The target was a putative quinol monooxygenase from Actinomycetes.

Target sequence: MAMPITAMLMLYIRPECREAFIEAVGEVLLQAREEPGCLFLHAQEVVDEPGTFVLLERWRDLEEYRDVVLQQEYFKSYLELSESMYAKPRVVTVLNPVA

Starting nanobody, numbered sequentially along the chain: QVQLVESGGGSVQAGGSLRLSCAASGKVEGLLSMGWFRQAPGKEREGVAALNLLEKKTYYADSVKGRFTVSLDNAKNTVYLQMNSLKPEDTALYYCAAAYSYTDEMLLPENYAYWGQGTQVTVSA

Co-folded model of the target and the binder:
Amino acid sequence: MAMPITAMLMLYIRPECREAFIEAVGEVLLQAREEPGCLFLHAQEVVDEPGTFVLLERWRDLEEYRDVVLQQEYFKSYLELSESMYAKPRVVTVLNPVA
Amino acid sequence: QVQLVESGGGSVQAGGSLRLSCAASGKVEGLLSMGWFRQAPGKEREGVAALNLLEKKTYYADSVKGRFTVSLDNAKNTVYLQMNSLKPEDTALYYCAAAYSYTDEMLLPENYAYWGQGTQVTVSA
Repeated sequence: MAMPITAMLMLYIRPECREAFIEAVGEVLLQAREEPGCLFLHAQEVVDEPGTFVLLERWRDLEEYRDVVLQQEYFKSYLELSESMYAKPRVVTVLNPVA
Repeated sequence: QVQLVESGGGSVQAGGSLRLSCAASGKVEGLLSMGWFRQAPGKEREGVAALNLLEKKTYYADSVKGRFTVSLDNAKNTVYLQMNSLKPEDTALYYCAAAYSYTDEMLLPENYAYWGQGTQVTVSA
């Protein structure tokens, strides 16, 4: 049984890594949006906090996202690269769609 | 939303082993974090071991690395803490905790929204 998941990711990127992160996240999102299970995937930066990024994403099925999408080499490579750029640990939060 | 029930606590002599279980029920889909915490009398609650349920990463306090193992049984929605080579210093009330969020600071109690009632572990010299 499919279980959609909606999540918000808060990413805190070191100032010296900001431009490299924007390039890396842009590249991974182009590939991730091609996944059949990707319903939406948006990346934004907080206006008054350069280096603080908010990703909003929805996947059609949590198990597919966890067991197939996150296991893709392009995604693993992005995760390793982006983790090297964090100023502090990311926060991932599940959301209930309300509108 | 989520109910957590711990079991498996008890008394054991130093060097012994115990296995704690935490059964999750209710709205278990979408949980991203589960962890074990402990509190000894007169001390603050501290993180012991935790799981990032999405990326399948495990986290351990330095004091328990190599002795404790956290694992998940998805079919039973149950997280286990295998505790080997127990020491008197491991004596505490052990709590299970869960959240619909995660961060790589998985051993901080403030990152968890749901808590069990705890199970006592007592290790005699």

All structures and outcomes here were computed, and none was confirmed by experiment.

## S101G

The CDR3 mutation S101G was strongly favored by the calculation and became the running best. Ser101 had rested against target Thr93, whereas glycine only grazed the strand from Val92 to Val94. Nearby, binder Thr103 lost its hydrogen bond to the backbone of target Arg90, while binder Asp104 gained one, along with a salt bridge to Arg90 and contact with target Pro89. Glycine may have let the loop settle into a better position.

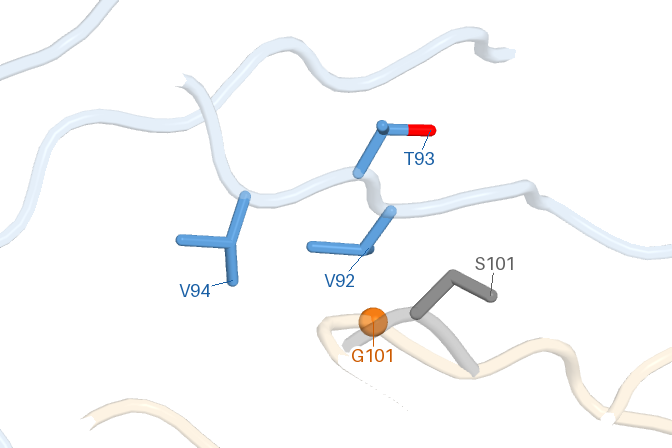
S101G beside target Val92, Thr93 and Val94, with the old side chain in gray, the new residue in orange and the target in blue. The close-ups each come from a single predicted structure, whose polar contacts are dashed; the text goes by what most predictions agree on, which may be fewer bonds.

## Y102H

The calculation strongly disfavored Y102H, also in CDR3. Tyr102 had lain against target Arg90 and Val92, hydrogen bonding to the former and pairing backbones with the latter. The mutant could not be placed reliably, so its contacts offered no explanation, though a smaller, more polar ring may suit this surface poorly.

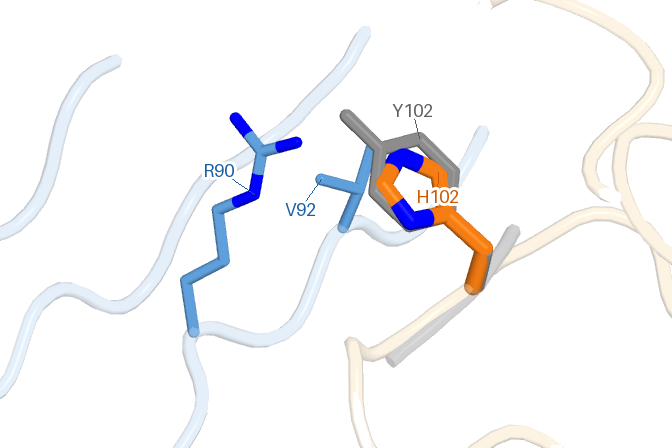
Y102H with target Arg90 and Val92.

## L54D

In CDR2, L54D was heavily disfavored, and leucine stayed. Leu54 had nestled against Tyr65, Arg66 and Leu70 in a helical part of the target. No dependable arrangement emerged for the mutant, but burying a carboxylate against this largely nonpolar patch would probably be costly.

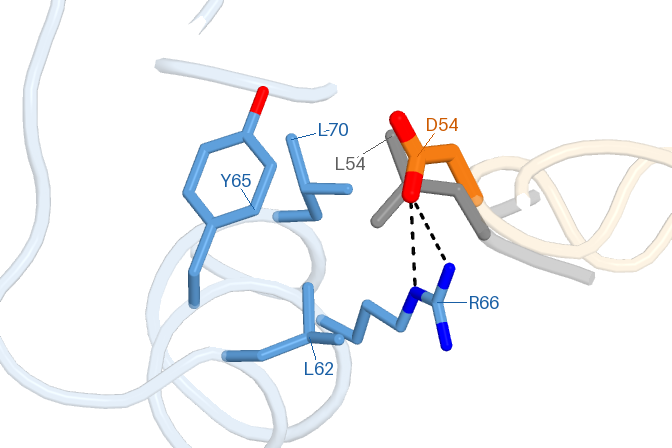
L54D with target Leu62, Tyr65, Arg66 and Leu70.

## G101E

G101E was disfavored by a wide margin. Glutamate touched target Thr93 more fully than glycine and hydrogen bonded to it, yet binder Asp104 lost its contact with target Pro89 and a hydrogen bond to the Arg90 backbone. Since serine also fared much worse than glycine, a side chain here seemed to cost more along the loop than it gained locally.

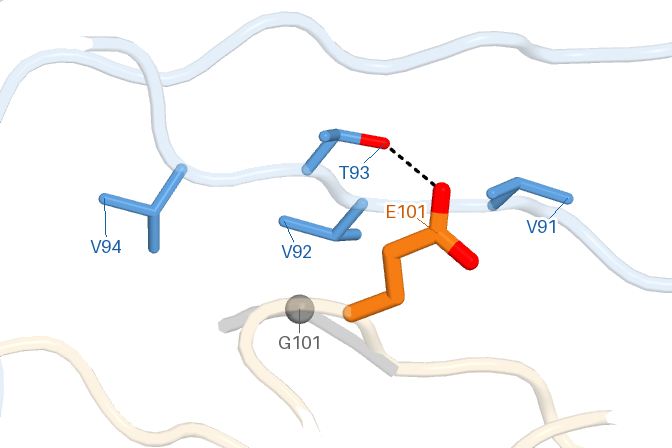
G101E beside the target strand from Val91 to Val94.

## G30L

The calculation strongly favored the CDR1 mutation G30L, which joined S101G in the running best. Gly30 had scarcely reached target Met3, Leu62 and Val94. Leucine extended onto Met3, Ile5 and Val94, probably covering hydrophobic target surface that glycine had left exposed.

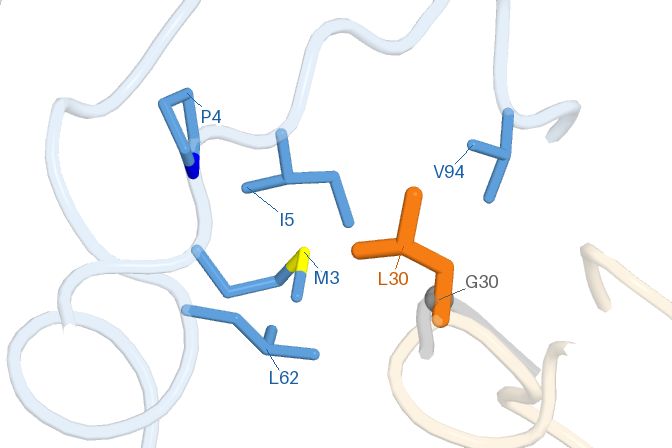
G30L among target Met3, Ile5, Leu62 and Val94.

## L30K

L30K was neither favored nor disfavored, so leucine was retained. Lysine kept the contacts with target Met3 and Val94 and added a hydrogen bond to the Pro4 backbone, although both it and binder Leu32 lost touch with target Ile5. Its long hydrocarbon stem plausibly stood in for leucine, with the new bond offsetting the lost packing.

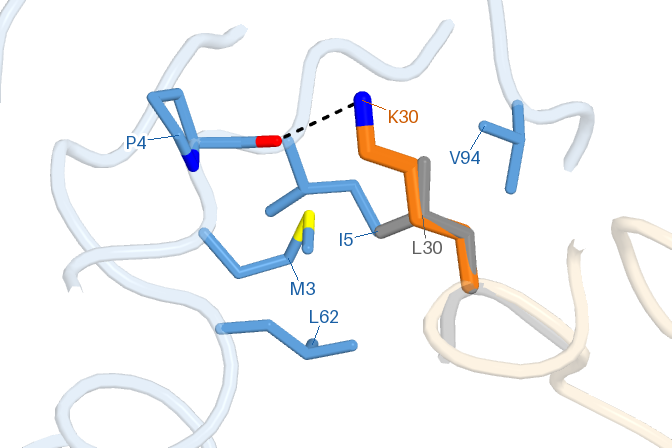
L30K near target Met3, Pro4, Ile5 and Val94.

## L30S

At the same position, L30S was disfavored by the calculation and set aside. Serine gave up leucine's packing and merely brushed target Met3, Leu62 and Val94, much as glycine had. Binder Leu32 also lost target Ile5. Taken together, the variants suggested that position 30 needed enough hydrocarbon length to reach the patch.

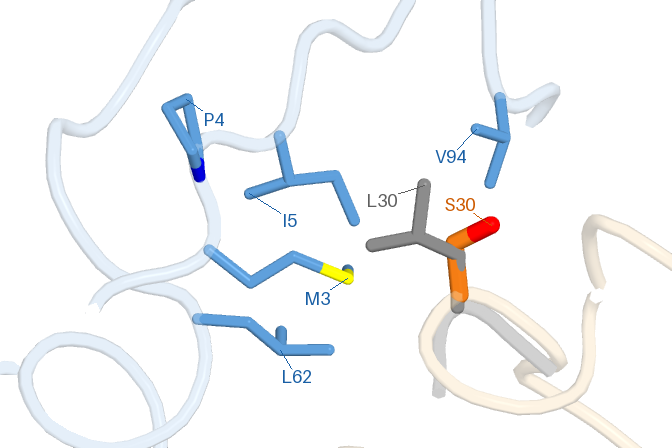
L30S near target Met3, Ile5, Leu62 and Val94.

## L32V

The calculation disfavored L32V in CDR1. Leu32 had spanned target Ile5 and Val94, but the shorter valine reached only Val94. Farther away, binder Leu54 lost its packing against target Arg66 and Leu70, as did binder Tyr100 against target Val94. Leucine's length may therefore have helped seat the other loops.

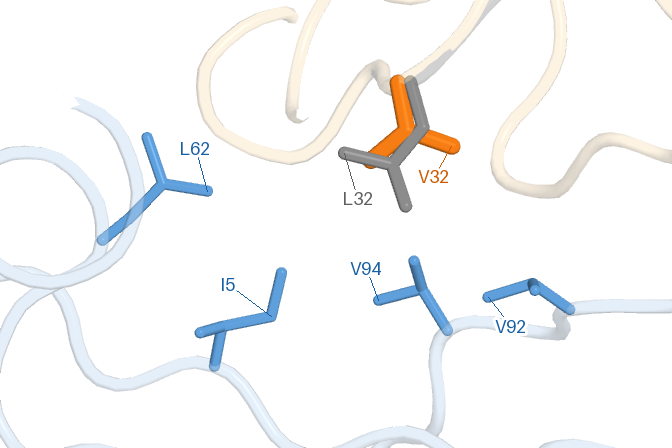
L32V with target Ile5, Leu62, Val92 and Val94.

## T103W

T103W, in CDR3, proved strongly disfavored. Tryptophan lay against target Val91, just as threonine had, and found no new partner. Meanwhile, packing was lost between binder Asp104 and target Arg90, and between binder Leu32 and target Ile5. The bulky ring may have shifted the nanobody for no return.

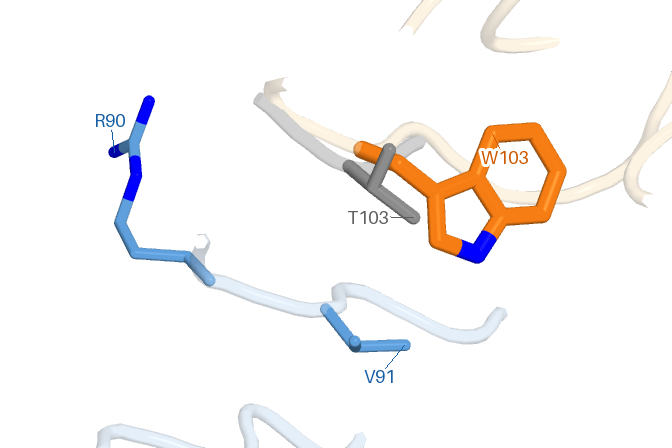
T103W beside target Arg90 and Val91.

## Y102I

The calculation weighed heavily against Y102I. Isoleucine preserved the packing and backbone hydrogen bond with target Val92 but no longer covered Arg90. Binder Tyr100 also lost its backbone bond to target Val94, and binder Thr103 its contact with target Val91. Hydrophobicity alone seemed insufficient, perhaps because a branched side chain cannot lie along arginine as a flat ring can.

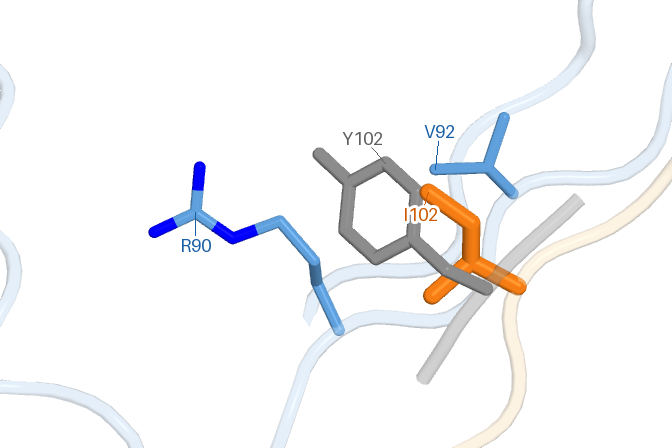
Y102I next to target Arg90 and Val92.

## D104V

The CDR3 mutant D104V was strongly disfavored, leaving the running best unchanged. Asp104 had engaged target Arg90 through a salt bridge, packing and hydrogen bonds to its backbone, while also touching Pro89. Valine kept only the Pro89 contact. With neither a charge nor a side-chain acceptor, it apparently could not hold this part of the loop against the target.

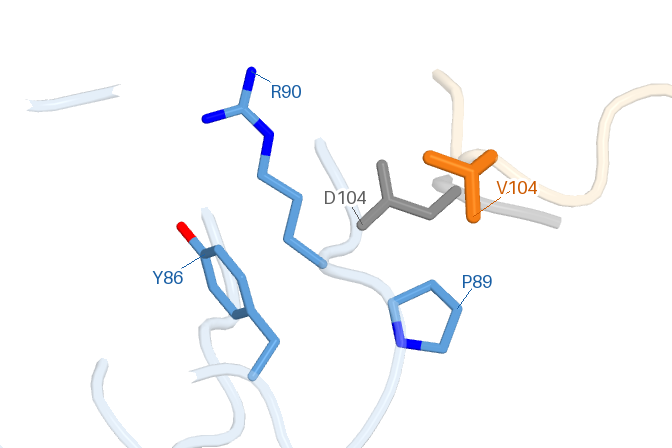
D104V with target Tyr86, Pro89 and Arg90.

## Y102F

Y102F was favored by the calculation and carried forward with S101G and G30L. Phenylalanine kept tyrosine's packing against target Arg90 and Val92 and the backbone bond to Val92, so the contacts did not explain the gain. Tyrosine's earlier hydrogen bond to Arg90 was already absent from the running best, and shedding an unpaired hydroxyl may have made the ring easier to bury.

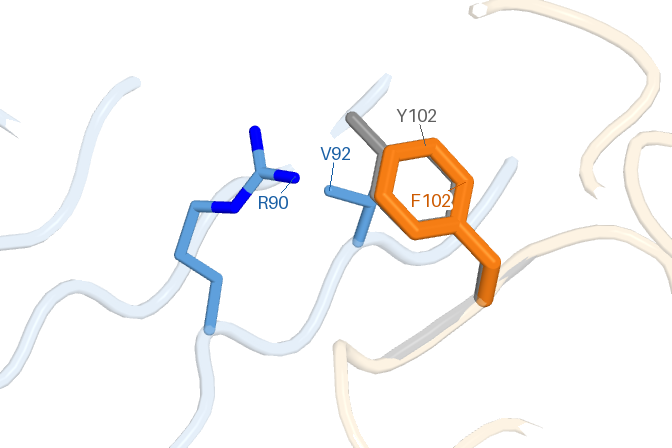
Y102F alongside target Arg90 and Val92.

## E105M

The calculation was indifferent to E105M in CDR3, and glutamate remained. Both side chains leaned on target Pro89, with no changes elsewhere. That contact probably did not depend on a negative charge.

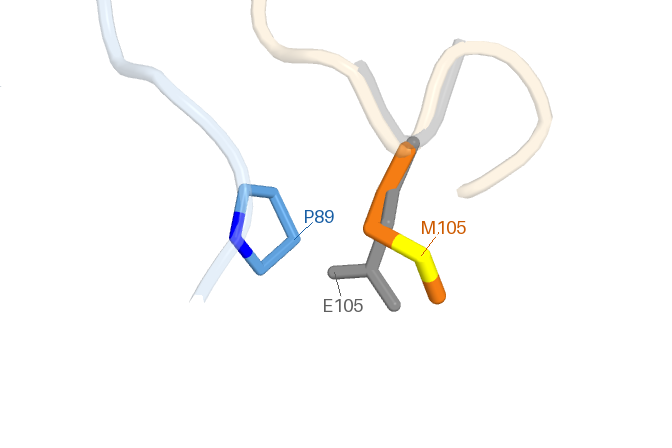
E105M beside target Pro89.

## Y100F

Y100F, also in CDR3, came out essentially neutral and was not adopted. Either residue rested on target Val94 and formed a backbone hydrogen bond with it. Neither interaction needed the hydroxyl, but removing it brought no benefit like that seen at position 102.

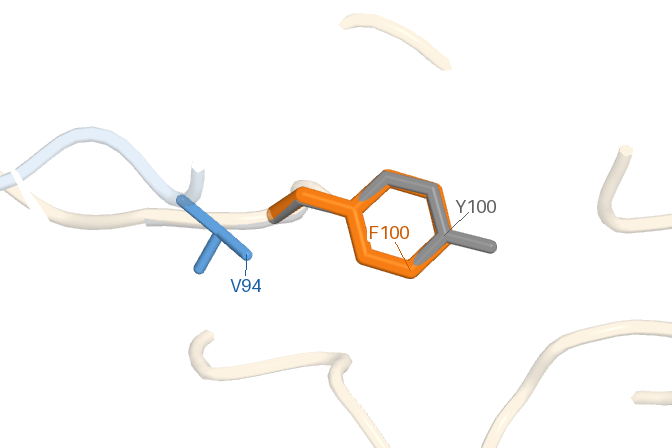
Y100F next to target Val94.

## L53Y

The CDR2 mutation L53Y drew no clear preference from the calculation, so leucine was kept. Leu53 had only skimmed target Arg66, whereas tyrosine packed against Glu63 and Arg66 and formed hydrogen bonds with both. Binder Leu32 also gained target Leu62, but binder Tyr100 lost its backbone bond to target Val94. Gains at the helix may have been cancelled by that loss at the strand.

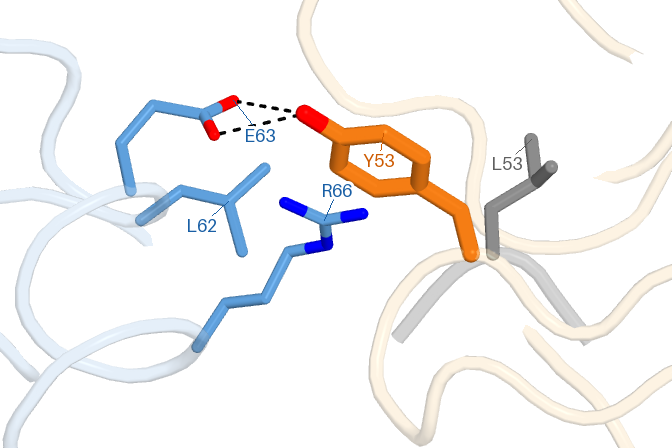
L53Y near target Leu62, Glu63 and Arg66.

## E55D

E55D, in CDR2, was disfavored by the calculation and dropped. Glu55 had formed a salt bridge with target Arg90, which aspartate hardly reached. Binder Lys56 also lost its salt bridge to target Asp67 and its packing against Arg66, and binder Asp104 lost a hydrogen bond to the Arg90 backbone. The charge was unchanged, so the missing methylene was the likely cause.

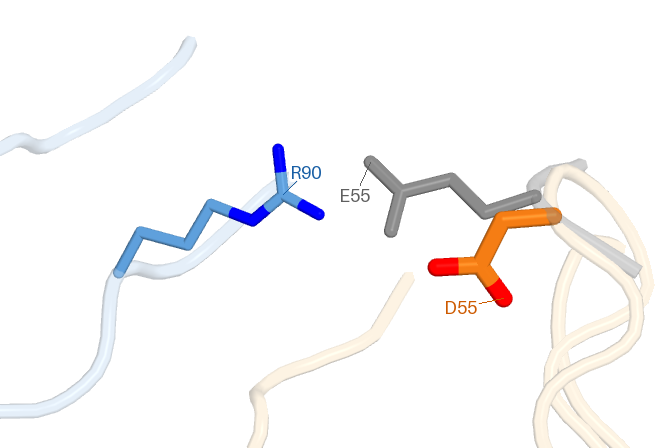
E55D with target Arg90.

## The resulting design

The best design overall combined G30L, S101G and Y102F, and the calculation strongly favored it over the starting nanobody.

Final sequence: QVQLVESGGGSVQAGGSLRLSCAASGKVELLLSMGWFRQAPGKEREGVAALNLLEKKTYYADSVKGRFTVSLDNAKNTVYLQMNSLKPEDTALYYCAAAYGFTDEMLLPENYAYWGQGTQVTVSA

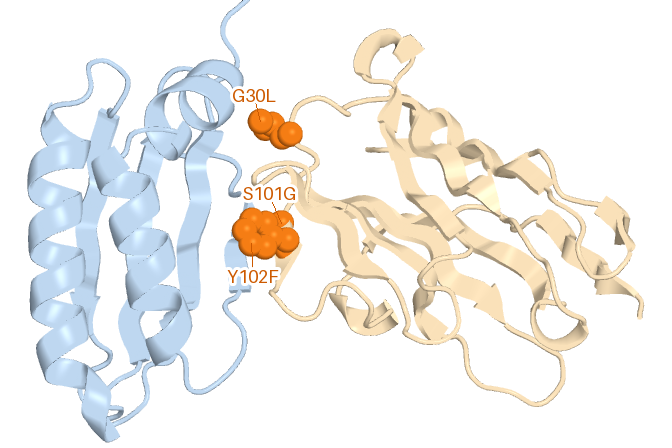
The whole complex, with the target in pale blue, the binder in pale orange and G30L, S101G and Y102F marked by orange spheres.

Against this target, the predictions favored a CDR3 that paired its backbone with target Val94, Val92 and Arg90 through binder positions 100, 102 and 104. That loop did best with glycine at 101, phenylalanine at 102, a compact threonine at 103 and aspartate at 104. In CDR1, leucines at 30 and 32 covered the target's hydrophobic Met3, Ile5 and Val94, with lysine a comparable option at 30. In CDR2, Leu54 supplied a nonpolar side chain for the target helix, and Glu55 an acid long enough to reach target Arg90.

Binder positions 53, 100 and 105 tolerated the substitutions tried without benefiting from them. The predictions argued against a side chain at 101, histidine or isoleucine at 102, great bulk at 103, loss of the acid at 104, an acid at 54, and shorter side chains at 30, 32 or 55.